# Side-chain replacements in a minibinder against a Bacillales 3D domain protein

The target was a 3D domain-containing protein from Bacillales, and the sequence used may represent just one domain of it.

Target sequence: MQSAGTDFNKPNCTKRGKMTSRSSVKAVGGHKRRSRTIRTMKVTATGYTAGVESTGKRPGHPLYGITYSGVKVKRAEVSTVAADTSVFPIGTLLYIPGYGYGIVADTGSAIKGKRIDLYFDTIGQVYREWGKKTVNIQVLKLGEGRLSQSEFNKLNRAVHAEKGIPQFYLES

The site combined several kinds of surface. The target's helices supplied V52 to T55, I123, Y127 and R128, and its strands supplied T46 to Y48, R115 and D117. Its loops added G56 to R58, S109 to I111, G131 and K132.

Starting minibinder, 76 residues: MSEEEQRRRLTRLSRELERDVEAAGDEAEIRRVLERKREEYPEFGEFGLEDLSKEQLRLFAEMSIERLEGIIARMQ

Modelled complex:
């Protein structure tokens, strides 16, 4: 499922504010950084569901519940989220305070720049649990522009088993 | 059913949401507006609004308008 309006191939080099760059490891507690830097970024975060009110697609549509990347929407240890792929490429792994881990799997025509859209199962959860907030997220790993269902499923299983993002995932 | 007709319906929905939610004075009025639009415009969707406050319902409407405008813009 995709957020309303897809902006897949537009080179949106937005005027991002500066990501706060830190040379020390912060978000992944206990992990040494060797080849990665935890970056923080202030974003506006809203929420969306698979429903027509968010995506324009009904149950029965061939792509219902399927994100821009091809991965099925999911609220889990690592949830699928939507972002501007010129800022956060598909596959980018984030930590979002108050929500948890998110991986960029989706896009939306209104989701541009320092804006992300967090997946929830219901409209009630979106508005009772989140609403619209400005938060400082952590960019744990930049994506390479793609994400497969198999990779997403494996990451979720590993995160569940290890109670956190595995070091091998951050180094790959 | 045509893309042009769909675009016109979505545009009307977006404008009616903005107008009618802005005019609503309390939670019950906002809820009634949203429920009526859900019935009139199947393309608005199926959603539950139980236990949402006035402010949460207004935010839902705001986000819906934003999504609709995005869809409309991409149809042109």
């Amino acid at each position: 499922m995709q957020s309303a309006g897809t902006d897949f191939n537009k080179p949106n080099c937005t005027k991002r504010g500066k990501m706060t760059s830190r040379s020390s490891v912060k978000a992944v507690g206990g992990h040494k950084r060797r080849s990665r830097t935890i970056r923080t970024m202030k974003v506006t975060a809203t929420g969306y569901t698979a429903g027509v009110e968010s995506t324009g697609k009904r149950p029965g549509h061939p792509l219902y519940g399927i994100t821009y990347s091809g991965v099925k929407v999911k609220r889990a240890e690592v949830s699928t989220v939507a972002a501007d792929t010129s800022v956060f490429p598909i596959g980018t792994l984030l930590y979002i305070p108050g929500y948890g881990y998110g991986i960029v799997a989706d896009t939306g025509s209104a989701i541009k720049g320092k804006r992300i859209d967090l997946y929830f199962d219901t409209i009630g959860q979106v508005y009772r649990e989140w609403g619209k907030k400005t938060v400082n997220i952590q960019v744990l790993k930049l994506g390479e522009g793609r994400l497969s269902q198999s990779e997403f499923n494996k990451l979720n299983r590993a995160v569940h088993a290890e109670k956190g993002i595995p070091q091998f995932y951050l180094e790959s | 059913m045509s893309e042009e007709e769909q675009r016109r319906r979505l545009t009307r929905l977006s404008r009616e949401l903005e107008r009618d939610v802005e005019a609503a004075g309390d939670e019950a009025e906002i809820r009634r507006v949203l429920e009526r639009k859900r019935e009139e415009y199947p393309e608005f969707g199926e959603f539950g609004l139980e236990d949402l406050s006035k402010e949460q319902l207004r935010l839902f409407a705001e986000m819906s308008i934003e999504r609709l405008e995005g869809i409309i813009a991409r149809m042109q």

All structures and outcomes here came from computational prediction, not measurement, and real binding could differ.

The starting binder met the target mainly through its third helix and the loop before it. Each mutant was compared with the baseline, meaning the best design up to that point.

## R38K

Replacing the binder's R38 with lysine gave a predicted gain. This position in helix 2 had no stable contact with the target as either residue, and both side chains carry a positive charge. The contacts therefore did not explain the improvement. R38K was carried into the baseline.

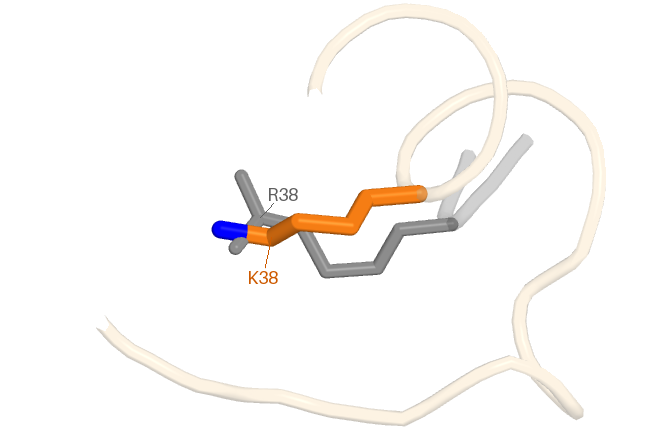
The binder's R38K replacement, with no target residue near enough to draw; close-ups show the old side chain in gray, the new one in orange and target residues in blue. In every panel, a dashed line is a polar contact in that particular model; some don't hold up in repeat predictions, and the text doesn't count them.

## F60L

F60L, in the binder's helix 3, produced a large predicted loss. The phenylalanine had rested against the target's I123 and Y127, whereas the leucine mutant could not be placed reliably on the target. Leucine is also hydrophobic, but it is smaller and lacks a flat ring, so this patch probably required size and shape as well as nonpolar character. F60 was retained.

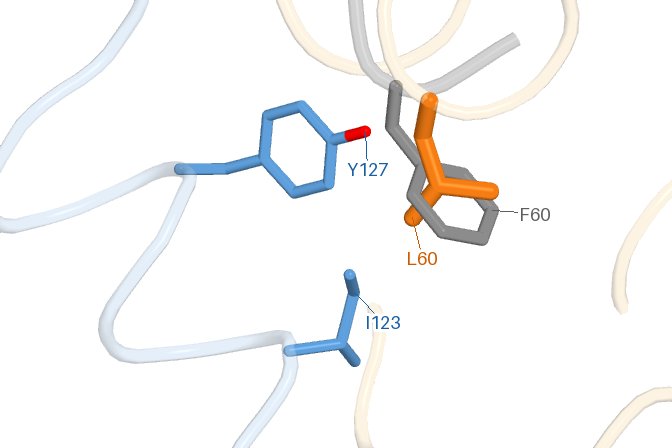
F60L in the binder, with the target's I123 and Y127.

## F47L

Making the same replacement at the binder's loop residue F47 led to a predicted loss. The ring had lain against the target's E53 and I123, while leucine kept no lasting contact. The shorter side chain apparently could not span the distance from the loop to that surface, and the baseline kept F47.

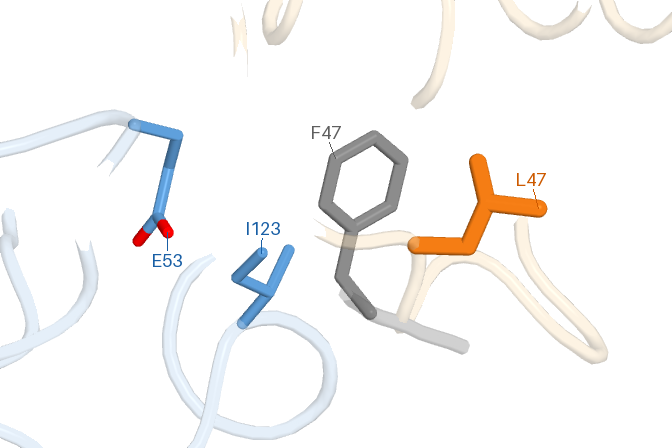
F47L in the binder, with the target's E53 and I123.

## M63A

A large predicted loss followed M63A in the binder's helix 3. Methionine had touched the target's T46 and Y127, linking a strand to a helix, and without it the binding arrangement became uncertain. Alanine suits a helix well, but its methyl group likely left empty the space that the long, flexible methionine had filled. The replacement was discarded.

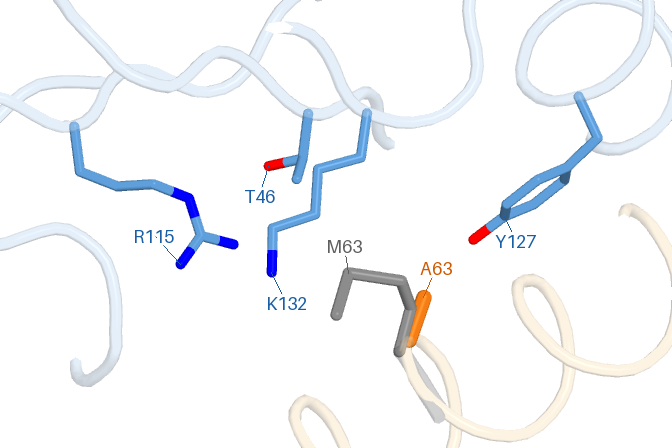
M63A, with the mutant overlaid on the earlier design's pose, near the target's T46, R115, Y127 and K132.

## Q56W

With Q56W, also in the binder's helix 3, the predicted loss was large. Glutamine had both leaned against the target's Y127 and hydrogen-bonded to its backbone. The tryptophan mutant had no dependable placement, so no new contacts could be assigned. A rigid double ring may have crowded this spot while failing to reproduce the amide's hydrogen bond. Q56 stayed.

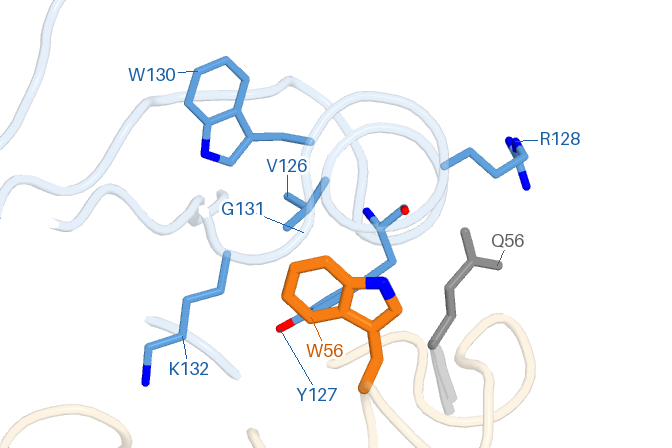
Q56W, with the mutant overlaid on the earlier design's pose, near the target's V126, Y127, R128, W130, G131 and K132.

## E50R

Reversing the charge in the binder's loop with E50R left the prediction essentially unchanged. Both glutamate and arginine made a backbone hydrogen bond to the target's R128, which may explain why the side chain mattered so little. Elsewhere, the binder's R67 picked up a contact with the target's Y48, without evident benefit. The baseline kept E50.

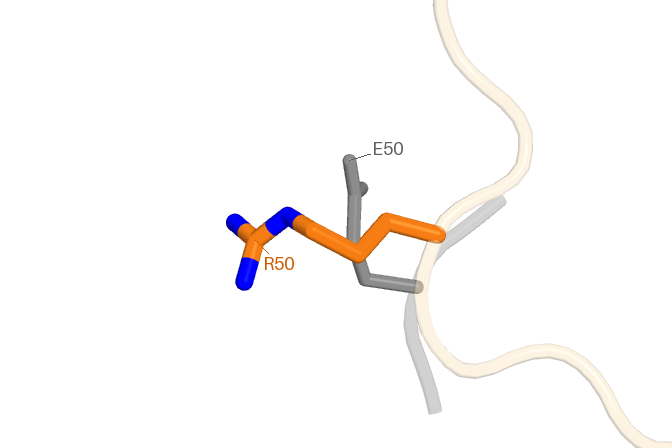
E50R in the binder, with no target residue close enough to appear.

## E66A

E66A in the binder's helix 3 resulted in a large predicted loss. Glutamate had lain against the target's A110 and formed a salt bridge with its R115. Alanine maintained neither interaction, and the binder shifted on the target. Because charge and length were removed together, this mutant alone could not show which mattered more. It was not adopted.

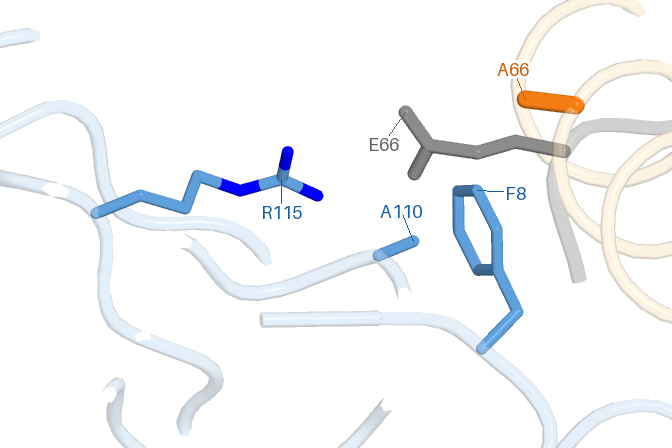
E66A in the binder, with the target's F8, A110 and R115.

## Q6Y/G70A

Together, the binder replacements Q6Y/G70A yielded a predicted gain. In helix 1, Q6 had made no persistent contact, and the new tyrosine only grazed the target's G56. In helix 3, G70 had just brushed the target's S109, whereas alanine settled against S109 and A110.

Alanine adds a little nonpolar surface and generally stabilizes a helix relative to glycine, so it could have helped in either way. Neither replacement was tested alone, however, so the gain belonged to the pair. Both entered the baseline.

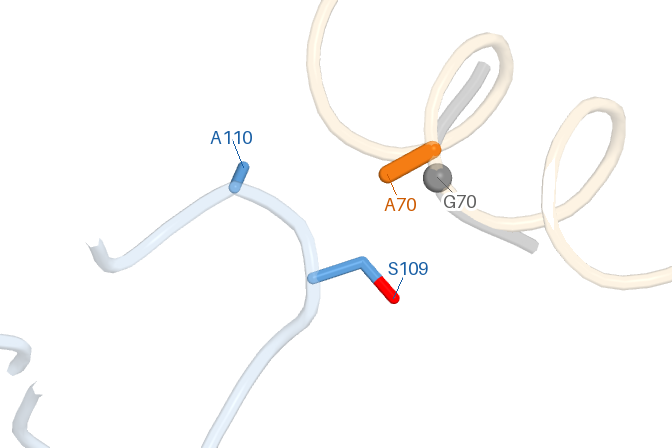
The binder's G70A replacement, with the target's S109 and A110.

## E66M

Methionine at the same helix 3 position tested earlier with alanine, E66M, brought a large predicted loss. It preserved the contact with the target's A110 but could not form the salt bridge to R115, and the binder's A70 also lost touch with the target's S109. Read alongside E66A, this suggested that filling the space was insufficient and that the negative charge was important. E66 remained.

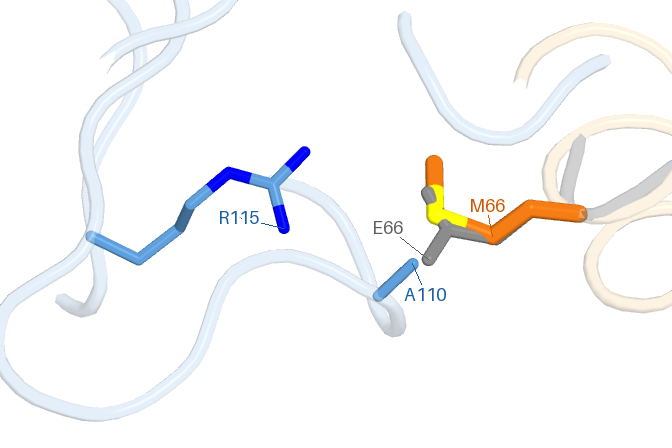
E66M, with the old binder overlaid on the new pose, beside the target's A110 and R115.

## L59Q

The binder's L59Q replacement in helix 3 caused a large predicted loss. Leucine had fitted against the target's Y127, G131 and K132, while glutamine reached only Y127. A lysine has a long hydrocarbon stem beneath its charged tip, so this surface could plausibly favor a branched, nonpolar partner over a polar amide. The baseline retained L59.

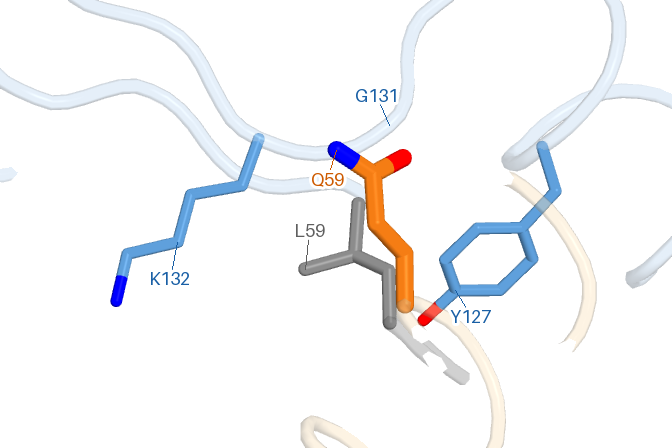
L59Q in the binder, with the target's Y127, G131 and K132.

## E18L

E18L, in the binder's helix 1, gave a predicted gain. Neither residue held a contact with the target, yet the binder moved. The backbone hydrogen bonds from its P42 to the target's R58 and from its E50 to the target's R128 disappeared. In exchange, the binder's M1 made a backbone hydrogen bond to R58, its E3 formed a salt bridge with that same arginine, and its Y6 came against the target's V52.

The effect seemed indirect. Leucine may have altered how the binder's helices sat together, bringing the start of helix 1 onto the target. E18L was carried forward.

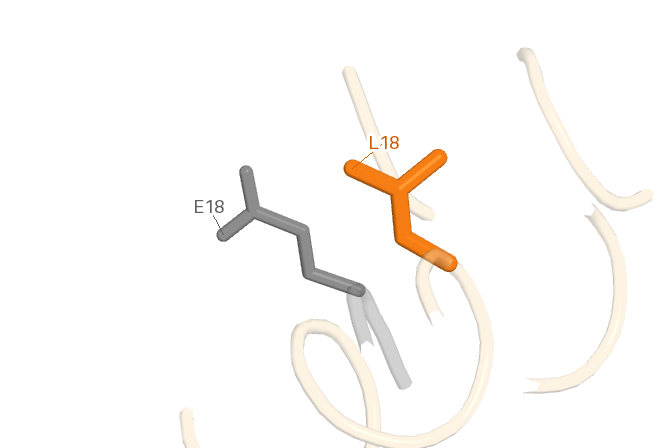
E18L, with the old binder overlaid on the new pose and no target residue near enough to draw.

## K37L/G45R

Combining K37L in the binder's helix 2 with G45R in the following loop led to a large predicted loss. Neither position engaged the target consistently, before or after. The binder nevertheless shifted, and its M1, E3 and Y6 lost their hold on the target's R58 and V52. Instead, the binder's Y41 and E43 touched V52, and E43 formed a salt bridge with R58.

These substitute contacts apparently did not compensate. Removing glycine may have restricted the loop, but the two replacements could not be judged separately. Both were dropped.

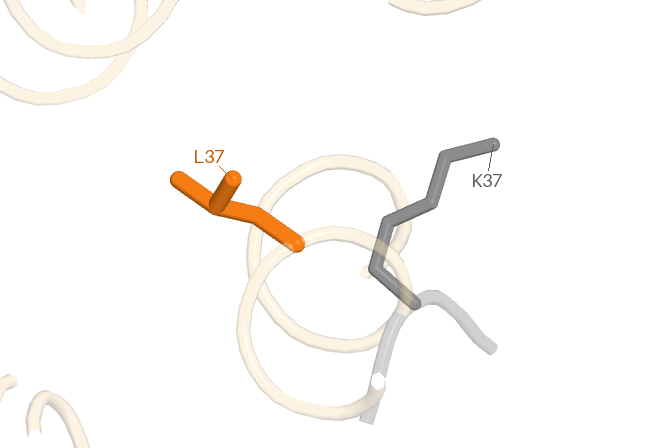
The binder's K37L replacement, with the old binder overlaid on the new pose and no target residue within drawing range.

## L52F/I71M

For the binder pair L52F/I71M, the outcome was a large predicted loss. In the loop, L52 had touched the target's Y127 and R128, and phenylalanine extended this to I123 and G124. In helix 3, I71 had rested on the target's T55, whereas methionine only skimmed V52, T55 and G56.

The binder also moved, giving up the contacts of its M1 and E3 with the target's R58 and of its Y6 with the target's V52. Broader local contact thus came with a poorer modelled complex, and the pair was rejected.

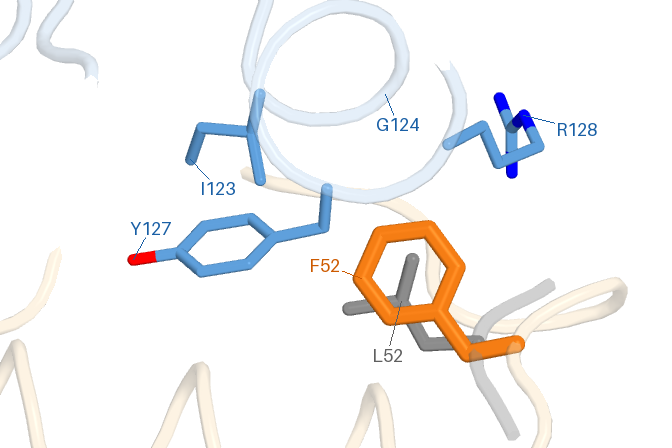
The binder's L52F replacement, with the target's I123, G124, Y127 and R128.

## I71M

On its own, I71M made no appreciable difference to the prediction. Methionine lay against the target's T55 as isoleucine had. The binder's E3 traded its salt bridge with the target's R58 for a hydrogen bond to the target's H61, and the binder's R74 came against the target's S109. Contacts from the binder's L10 to the target's E53 and from its Q56 to the target's R128 were lost.

This neutral result pointed to L52F, alone or in combination, as the likely source of the preceding loss. The baseline kept I71.

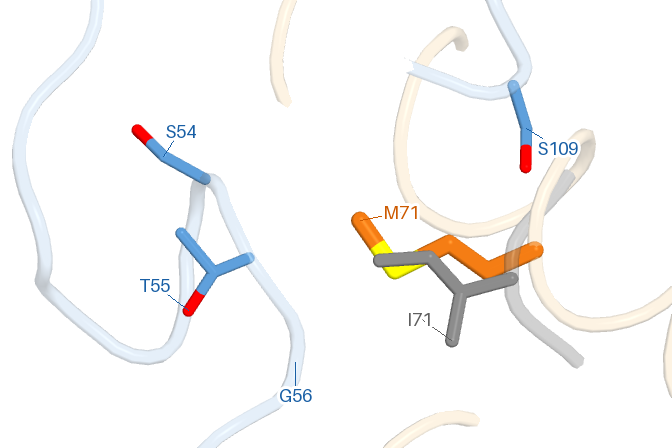
I71M in the binder, with the target's S54, T55, G56 and S109.

## F47Y

Adding a hydroxyl to the binder's loop phenylalanine, F47Y, produced a predicted loss. In this baseline F47 touched the target's V52, E53 and I123, but tyrosine retained only I123. The salt bridge between the binder's E3 and the target's R58 also vanished. Since leucine had fared poorly too, the position seemed to favor a ring of this size without a polar tip. F47 was kept.

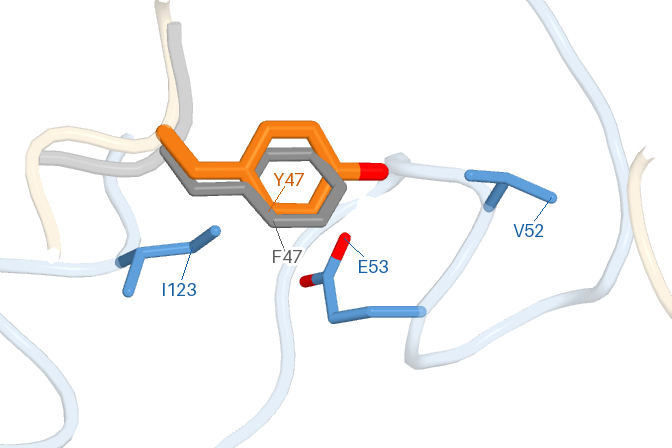
F47Y in the binder, with the target's V52, E53 and I123.

## L52M

The prediction stayed about level with L52M in the binder's loop. Methionine kept leucine's contact with the target's Y127 but not with R128, and the binder's Q56 lost its hydrogen bond to the Y127 backbone. A flexible chain was perhaps easier to accommodate here than a rigid ring. The result also cautioned against blaming the Q56W loss solely on that hydrogen bond. L52 remained in the baseline.

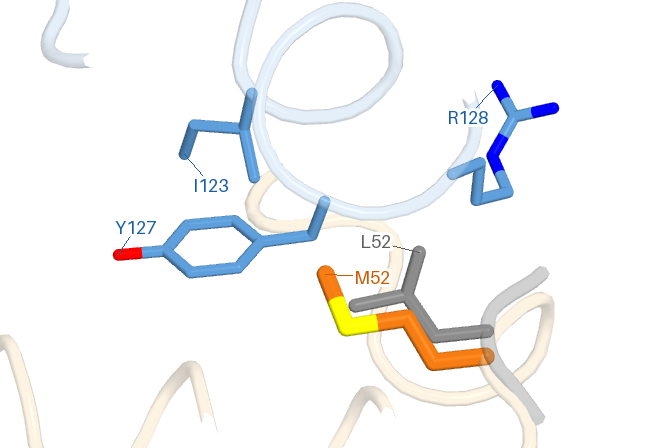
L52M in the binder, with the target's I123, Y127 and R128.

## The final design

The best design carried Q6Y/E18L/R38K/G70A. It represented a large predicted gain over the start, and its interface was modelled with confidence.

Final sequence: MSEEEYRRRLTRLSRELLRDVEAAGDEAEIRRVLERKKEEYPEFGEFGLEDLSKEQLRLFAEMSIERLEAIIARMQ

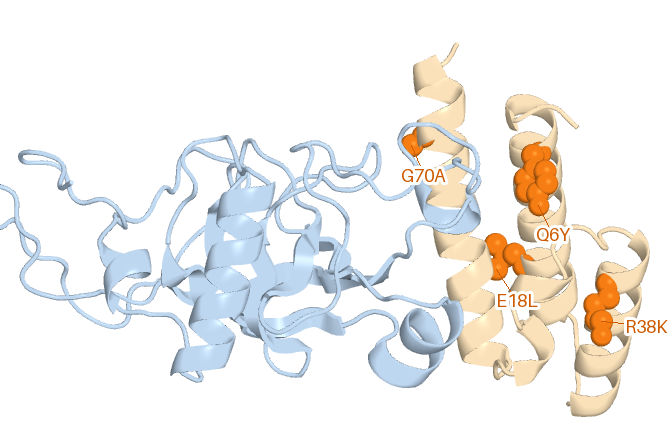
The whole final complex, with the target in pale blue, the binder in pale orange and the side chains that differ from the start as orange spheres.

## What the predictions favor

The predictions favor a close nonpolar fit around the target's I123 and Y127. On the binder, that means phenylalanine at 47 and 60, leucine at 59, methionine at 63, and leucine or methionine at 52, with glutamine preferred over tryptophan at 56.

Beside this patch, they favor a negative charge at binder position 66, facing the target's R115. The binder's R67 paired with the target's D117 and hydrogen-bonded to the backbone of its G47, although that arginine was never varied. Isoleucine or methionine at binder position 71 suits the target's T55.

The best model also brought helix 1 into the interface, with the binder's M1, E3, Y6, R7 and L10 along the target's V52, E53, G56 and R58. Y6 and A70, the latter against the target's S109, are supported only as a pair, while L18 and K38 are favored without touching the target.

The changes to avoid, according to these predictions, are shrinking the binder's side chains at 47, 60 or 63, adding polarity at 47 or 59, and removing the charge at 66. Bulky rings at 56 and probably 52 are also disfavored, as is the K37L/G45R pair, which displaced helix 1 from its contacts with the target.